# Mutating a nanobody against a SnoaL-like domain-containing protein

The target was a SnoaL-like domain-containing protein: MPDRDIVEAFAKRLENGDFVGAIEQFYMPDAATYENNAAPTVGRDKLADKERGVLAAFKQVTAVRLGSSLIDGDIVASRWKFSFTNAEGVTRTLEEVAWQTWRGNEIIEERFFYDPKQLGR

The starting nanobody, numbered sequentially along its chain, was: EVQLVESGGGLVQPGGSLRLSCAASGFTFSTYIMSWVRQAPGKGLEWIGRIFFDGYTDYNPSLQSLVTISRDNSKNTLYLQMNSLRAEDTATYYCARTLLFDENMDYWGQGTTVTVSS

The two are predicted to dock like this:
């Protein structure tokens, strides 16, 4: 099960805006990430590459954890609010739950749950 | 290198049906939202709809009764089924990879042309 201090370090890395660094530091090489019930993105390098694409598409991306992370054994659940600001200065937001399975102090699986209507206009 | 290649366009009579395909390569297709957009001659872009990673679809309300978007993640292929075609459906049809929000399409195909004519 993960140490709470490590879970807090992960969350702080995201809140400091280092999303790629968080993937590289806290995810296992074969980690898988799911959007809702979709098929996963498998592999830390693929996850990092996908995140670099998102960061390149926006002028700014920020994250705020909404409340404390819940830890039960190897499971960590956290609510997040992400803000995406485009080149014209328009900000869109996405609130989601990150449901993670940890192997020791590293993430092996993560599923994001959110209402997809947040991605529309 | 991301590539999207549309196919299946051509001449079809009014009232007919047509299925367009979009072959994707250079990225993990199954993890991206995909969209169809069309452009009639001399007109602006018209969004048709999108399909999420898990098959959930969201359509332009004015077109939802005429189109069905589907995907086959094992073949890296996006589909657009069009029925009861009318002359006003004459357009170049594009597939696009959608990055998060529906207004953020980062890669586009070159398009396939559909002509609805007697």
């Amino acid at each position: 099960m993960p140490d709470r201090d490590i879970v807090e370090a992960f969350a702080k890395r995201l809140e400091n805006g280092d999303f790629v660094g968080a993937i590289e530091q806290f995810y296992m090489p074969d980690a898988a990430t799911y959007e809702n019930n979709a098929a996963p993105t498998v592999g830390r390098d693929k996850l990092a590459d996908k995140e670099r694409g998102v960061l390149a598409a926006f002028k700014q991306v920020t994250a705020v954890r909404l409340g404390s992370s819940l830890i039960d054994g190897d499971i960590v659940a956290s609510r997040w609010k992400f803000s995406f600001t485009n080149a014209e200065g328009v900000t869109r937001t996405l609130e989601e739950v990150a449901w993670q399975t940890w192997r020791g102090n590293e993430i092996i699986e993560e599923r994001f749950f959110y209402d997809p209507k947040q991605l529309g206009r | 290198e991301v590539q999207l290649v549309e196919s299946g366009g051509g001449l079809v009579q009014p009232g007919g049906s047509l299925r367009l395909s979009c072959a994707a390569s250079g990225f993990t297709f199954s993890t991206y939202i995909m969209s169809w957009v069309r452009q009639a001659p001399g007109k602006g872009l018209e969004w048709i709809g999108r399909i999420f990673f898990d098959g959930y679809t969201d359509y332009n309300p004015s077109l939802q009764s005429l189109v069905t978007i589907s995907r086959d993640n094992s073949k890296n292929t996006l589909y657009l089924q069009m029925n009861s075609l009318r002359a006003e459906d004459t357009a170049t049809y594009y597939c696009a990879r959608t990055l998060l929000f529906d207004e953020n399409m980062d890669y586009w195909g070159q398009g396939t042309t559909v002509t609805v004519s007697s």

All structures and binding outcomes here are predictions, with no experimental measurements behind them.

## T to R at position 31 and R to Y at position 50

In the starting binder, T31 in CDR1 rested against target T41 and hydrogen-bonded through its backbone to target K50. Binder R50 in CDR2 hydrogen-bonded to the backbone of target L119. Replacing them with arginine and tyrosine reduced predicted binding, so the start remained the working design. The variant could not be placed reliably, and neither mutation could be blamed individually.

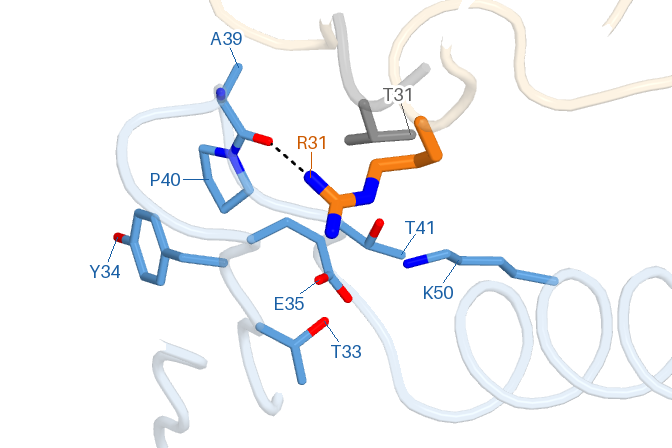
T to R at position 31 near target E35, T41 and K50, with the old side chain gray, the new one orange and target residues blue. These views use one predicted model apiece and draw its polar contacts as dashes; the description keeps to bonds found in a majority of the models.

## D to T at position 54

Binder D54 in CDR2 lay against target N37 and A38. With threonine there, predicted binding was reduced, and the mutation was dropped. No dependable structure emerged, but this site may have preferred the charge or shape of aspartate to a neutral, beta-branched side chain.

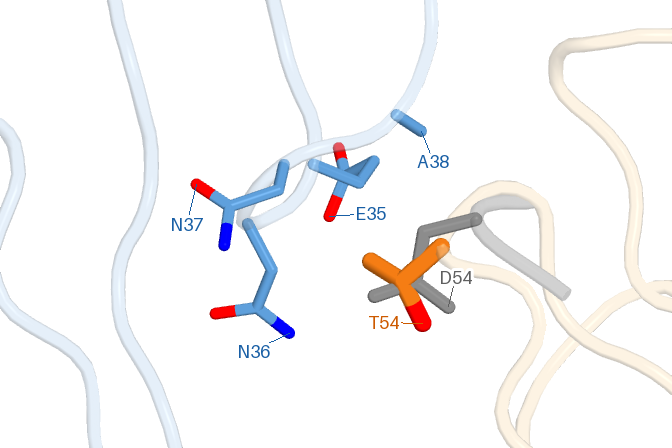
D to T at position 54, beside target E35, N36, N37 and A38.

## F to W at position 52 and D to S at position 54

This variant enlarged binder F52, which touched target P116 and L119, and shortened D54 beside target N37 and A38. The pair reduced predicted binding and was discarded. The new contacts were uncertain; crowding by the indole and loss of the carboxylate were both possible causes.

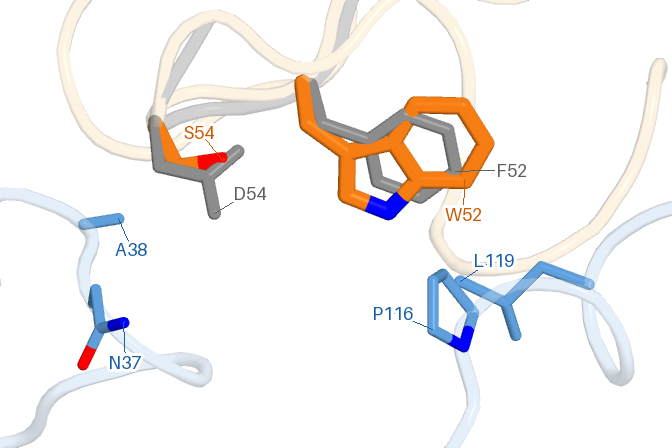
F to W at position 52 and D to S at position 54, with target N37, A38, P116 and L119.

## N to L at position 104

Binder N104 in CDR3 leaned on target F58. Predicted binding was essentially unchanged with leucine, and the asparagine stayed. A hydrophobic side chain often suits an aromatic neighbor, but without a trustworthy pose there was no evidence that leucine made use of this one.

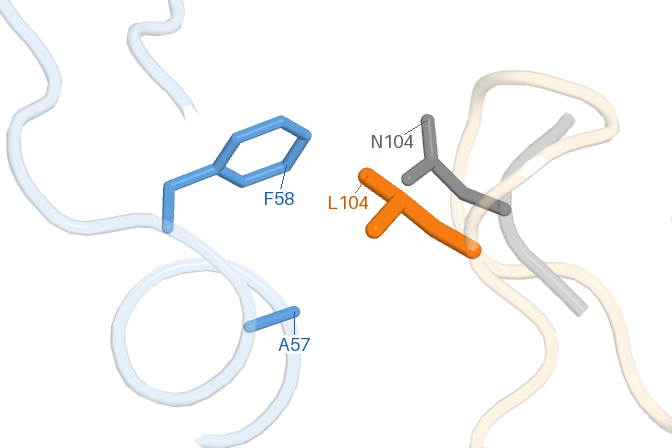
N to L at position 104, next to target A57 and F58.

## T to I at position 31 and F to W at position 101

Binder T31 contacted target T41 and K50, while F101 in CDR3 sat among target F58, F84, R92 and L119. Together, the two mutations improved predicted binding, and this variant became the working design.

I31 lay against target K50, whose long aliphatic stem can accommodate a nonpolar partner. W101 touched target F84, R92, T93 and L119 and hydrogen-bonded to the backbone of Q118. Next door, binder D102 lost its backbone hydrogen bond to target L119 and its contact with G120. Either mutation could have supplied the gain.

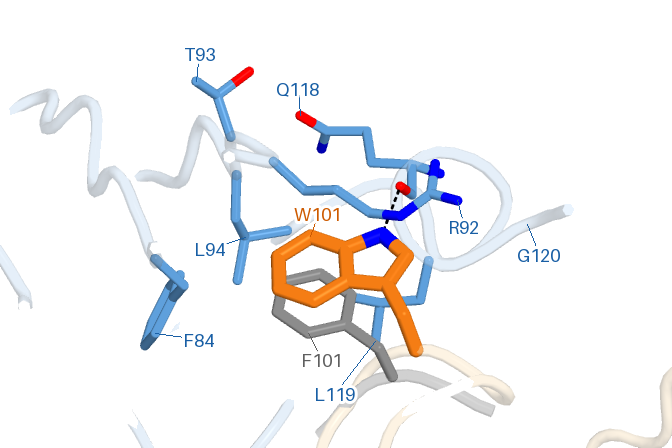
F to W at position 101, among target F84, R92, T93, Q118 and L119.

## F to L at position 53 and T to S at position 98

Binder F53 in CDR2 rested on target E35 and A38, whereas T98 in CDR3 had no persistent contact with the target. Predicted binding was greatly improved, and both mutations joined the working design.

Neither new residue touched the target consistently, but the nanobody shifted. Binder T28 reached target G53, and I31 gained target G53 and V54. Binder R50 lost its hydrogen bond to target L119, and L100 left target F58 and F84. Direct contacts at the mutated positions did not explain the gain; one or both smaller side chains may have let the loops settle more favorably.

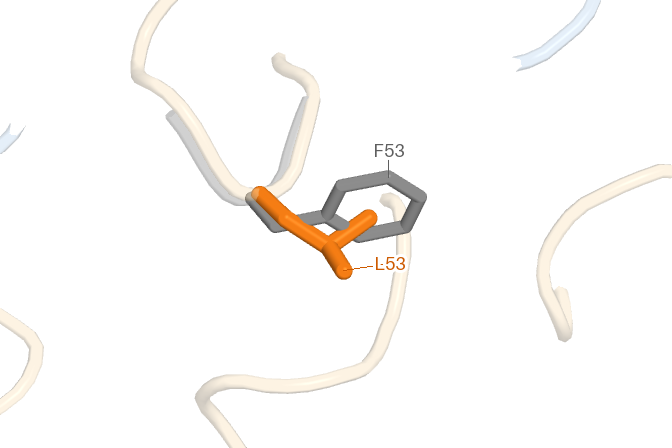
F to L at position 53, with no target residue near enough to be drawn.

## I to M at position 31

Binder I31 now sat on a target helix, against K50, G53 and V54. Methionine sharply reduced predicted binding, so isoleucine was retained. The variant had no reliable pose. A compact, branched side chain plausibly fitted the shallow surface around the glycine better than a long, flexible one.

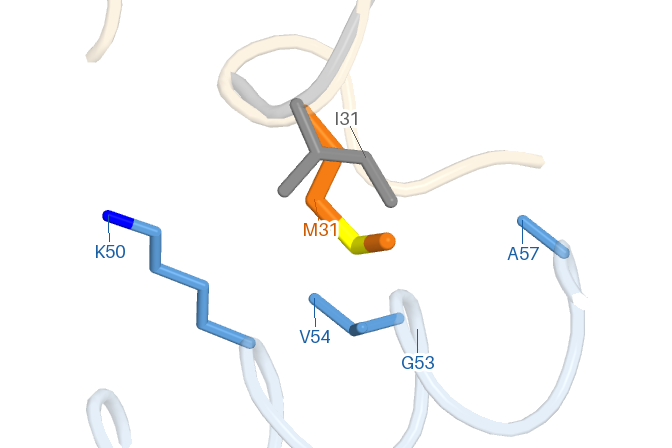
I to M at position 31, facing target K50, G53, V54 and A57.

## Y to E at position 56

Binder Y56 in CDR2 lay against R121, the last residue of the target sequence. The change to glutamate brought a large reduction in predicted binding and was not kept. Its contacts could not be established. Although an acid can pair with arginine, that possibility apparently did not make up for losing the tyrosine.

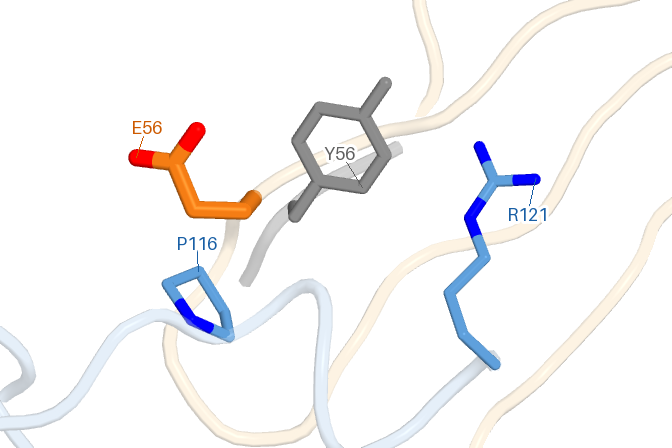
Y to E at position 56, near target P116 and R121.

## Y to F at position 32 and D to T at position 54

In the working design, Y32 in CDR1 only grazed target A57, and D54 formed a salt bridge with target R121. Mutating both reduced predicted binding, and the variant was set aside.

The nanobody adopted a different pose, in which F32 had no lasting contact and T54 lay against target D49 and hydrogen-bonded to it. These interactions seemed a poor exchange for the previous arrangement. Threonine at position 54 had already been unfavorable alone, though the mutation at position 32 may also have contributed.

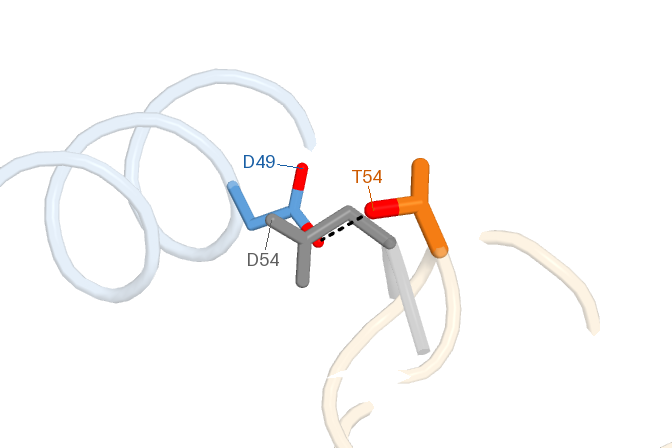
D to T at position 54, with target D49.

## Y to G at position 56

Glycine removed the whole side chain that binder Y56 had laid against target R121. Predicted binding was strongly reduced, and tyrosine stayed. The complex could not be modelled with confidence, but lost contact surface and a more flexible CDR2 were both reasonable explanations.

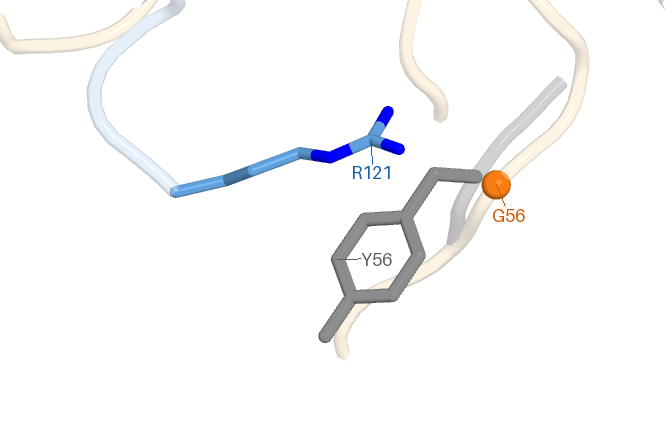
Y to G at position 56, beside target R121.

## D to Q at position 54 and Y to E at position 56

Binder D54 and Y56 both engaged target R121, the first by a salt bridge and the second by packing. This double mutation greatly reduced predicted binding, leaving the working design as it was.

Q54 touched target E35 and hydrogen-bonded to N36 and Y114, while E56 formed its own salt bridge with target R121. Across the interface, however, binder T28 lost target G53, and I31 lost target K50 and G53. The new polar contacts in CDR2 may have come at the expense of CDR1's seat on the helix.

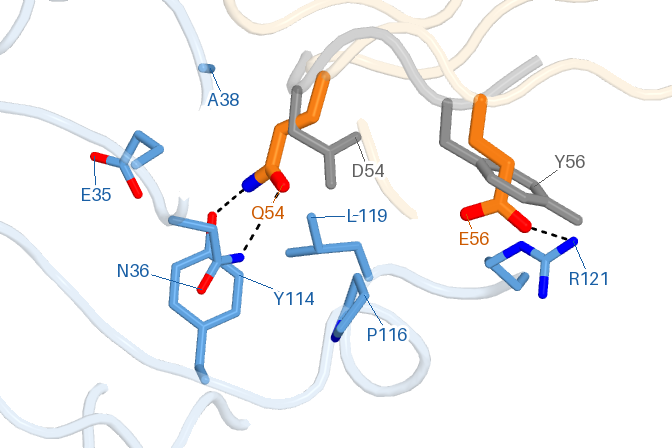
D to Q at position 54 and Y to E at position 56, with target E35, N36, Y114 and R121.

## D to F at position 54 and Y to D at position 56

Here the binder's acid and aromatic ring beside target R121 effectively traded places. A large reduction in predicted binding followed, and neither mutation was carried forward.

F54 rested on target E35 and A38, and D56 only brushed target R121. Binder F52 gained target G120, but T28 and I31 both lost target G53. Loss of the tyrosine and loosening of CDR1 were again plausible costs.

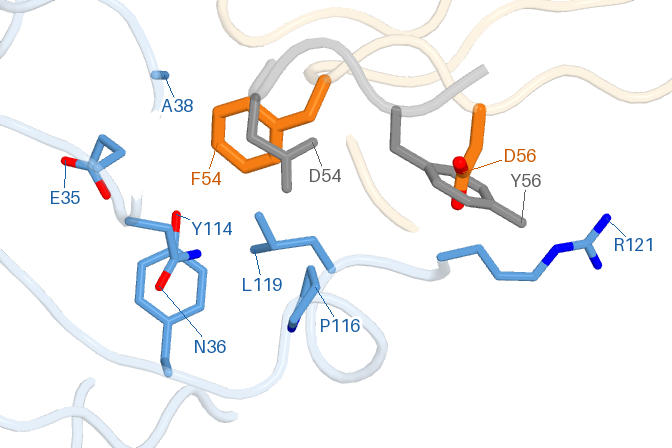
D to F at position 54 and Y to D at position 56, with target E35, A38 and R121.

## F to L at position 52 and L to G at position 99

Binder F52 contacted target R121, and L99 in CDR3 covered target A57 and F58. Shrinking both side chains reduced predicted binding, so the working design stood.

In a shifted pose, L52 touched target P116 and G99 had no stable partner. Binder R50 gained packing and a hydrogen bond with target G120, and D54 reached target E35. Meanwhile, binder D54 and Y56 let go of target R121, and T28 left target G53. Losing leucine's hydrophobic cover may have mattered, but its effect was not isolated.

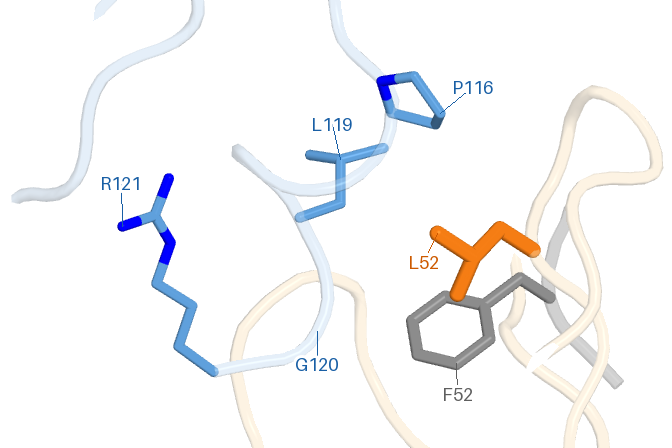
F to L at position 52, near target P116, L119, G120 and R121.

## D to Q at position 54 and L to Y at position 100

This variant replaced binder D54, the salt-bridge partner of target R121, and L100, which touched target L119. Predicted binding was much reduced, and the pair was rejected.

The nanobody sat differently, with Q54 touching and hydrogen-bonding to target D49 and Y100 against target V54. Threonine at position 54 had also ended up by target D49, suggesting that aspartate helped define the orientation, although the bulkier tyrosine could also have displaced CDR3.

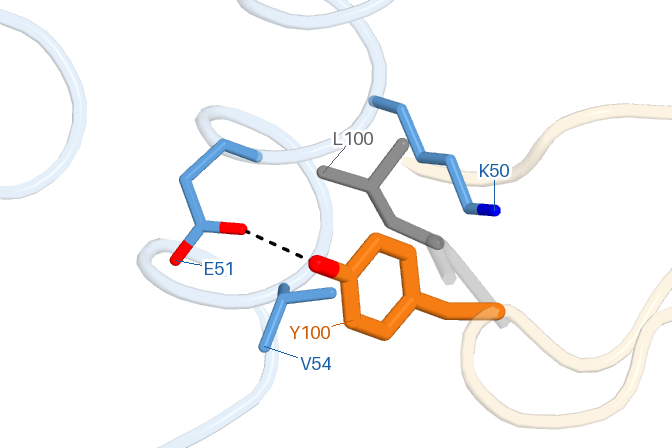
L to Y at position 100, with target K50, E51 and V54.

## Y to F at position 56

Phenylalanine kept the ring of binder Y56, which lay against target R121, and removed only its hydroxyl. Predicted binding was greatly reduced, and Y56 was again retained. No reliable pose was available. The result suggested that a ring alone was insufficient, though the working design's contacts showed no hydrogen bond that explained a need for the hydroxyl.

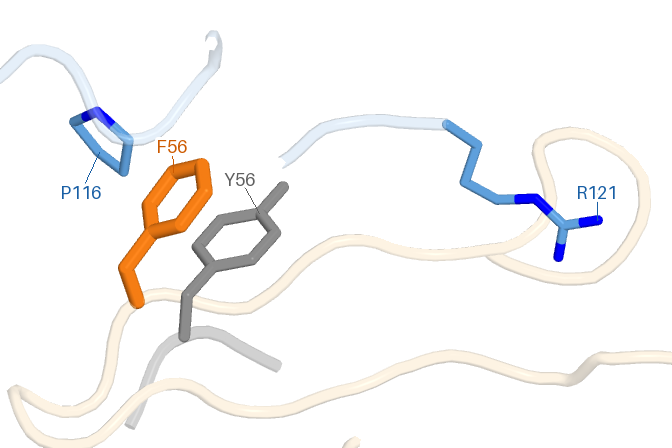
Y to F at position 56, next to target P116 and R121.

## W to F at position 101

Binder W101 touched target F58, F84, R92 and L119 and hydrogen-bonded to the backbone of Q118. Restoring the original phenylalanine improved predicted binding, and this variant became the working design.

F101 kept those packing partners, added packing against target T93 and Q118, and made a backbone-to-backbone hydrogen bond with target L119. Binder F52 gained target P116 and G120, and L53 reached target L119. Binder F52, D54 and Y56 all released target R121, so the salt bridge was apparently dispensable. The smaller ring probably allowed a closer fit around target L119. This hinted that I31 had driven the earlier joint gain with W101, but the pose had shifted since then.

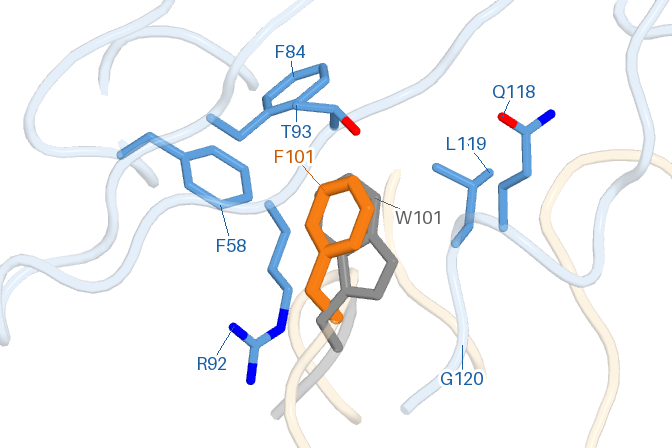
W to F at position 101, among target F58, F84, R92, T93, Q118 and L119.

## The final design and what the target wants

That last variant was the best overall: EVQLVESGGGLVQPGGSLRLSCAASGFTFSIYIMSWVRQAPGKGLEWIGRIFLDGYTDYNPSLQSLVTISRDNSKNTLYLQMNSLRAEDTATYYCARSLLFDENMDYWGQGTTVTVSS

It carried T to I at position 31, F to L at position 53 and T to S at position 98. Its predicted binding was greatly improved over the start, and its interface was modelled with confidence.

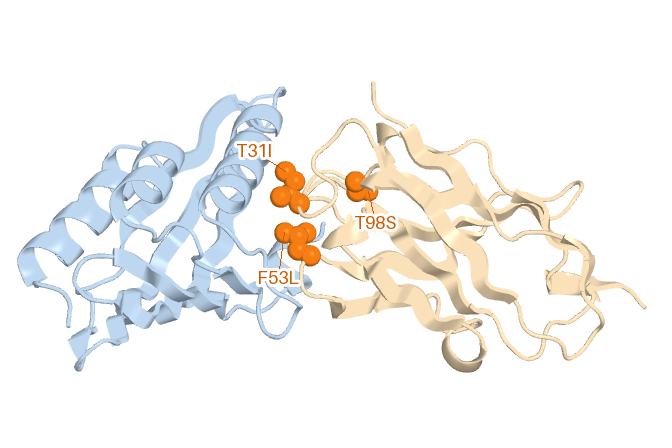
The final complex, with the target pale blue, the binder pale orange and side chains that differ from the start as orange spheres.

The predictions favored a largely hydrophobic interface. Binder position 101 did best with phenylalanine among target F58, F84, R92 and L119, and position 31 with isoleucine against target K50, G53 and V54. Binder L99 covered target F58, while I33, F52, L53 and L100 gathered around target L119. Leucine at position 53 and serine at position 98 were favored as a pair, their separate effects unknown.

In CDR2, the predictions also favored keeping aspartate at position 54, which finally touched target E35, N36 and P116 and hydrogen-bonded to N36, and tyrosine at position 56, against target P116 and K117. Every variant that replaced either had reduced predicted binding. The predictions also argued against methionine at position 31 and, less firmly because the mutations came in pairs, against resizing binder F52, L99 or L100. New hydrogen bonds or salt bridges brought no net predicted benefit in variants where CDR1 slipped on the target helix or the nanobody turned toward target D49.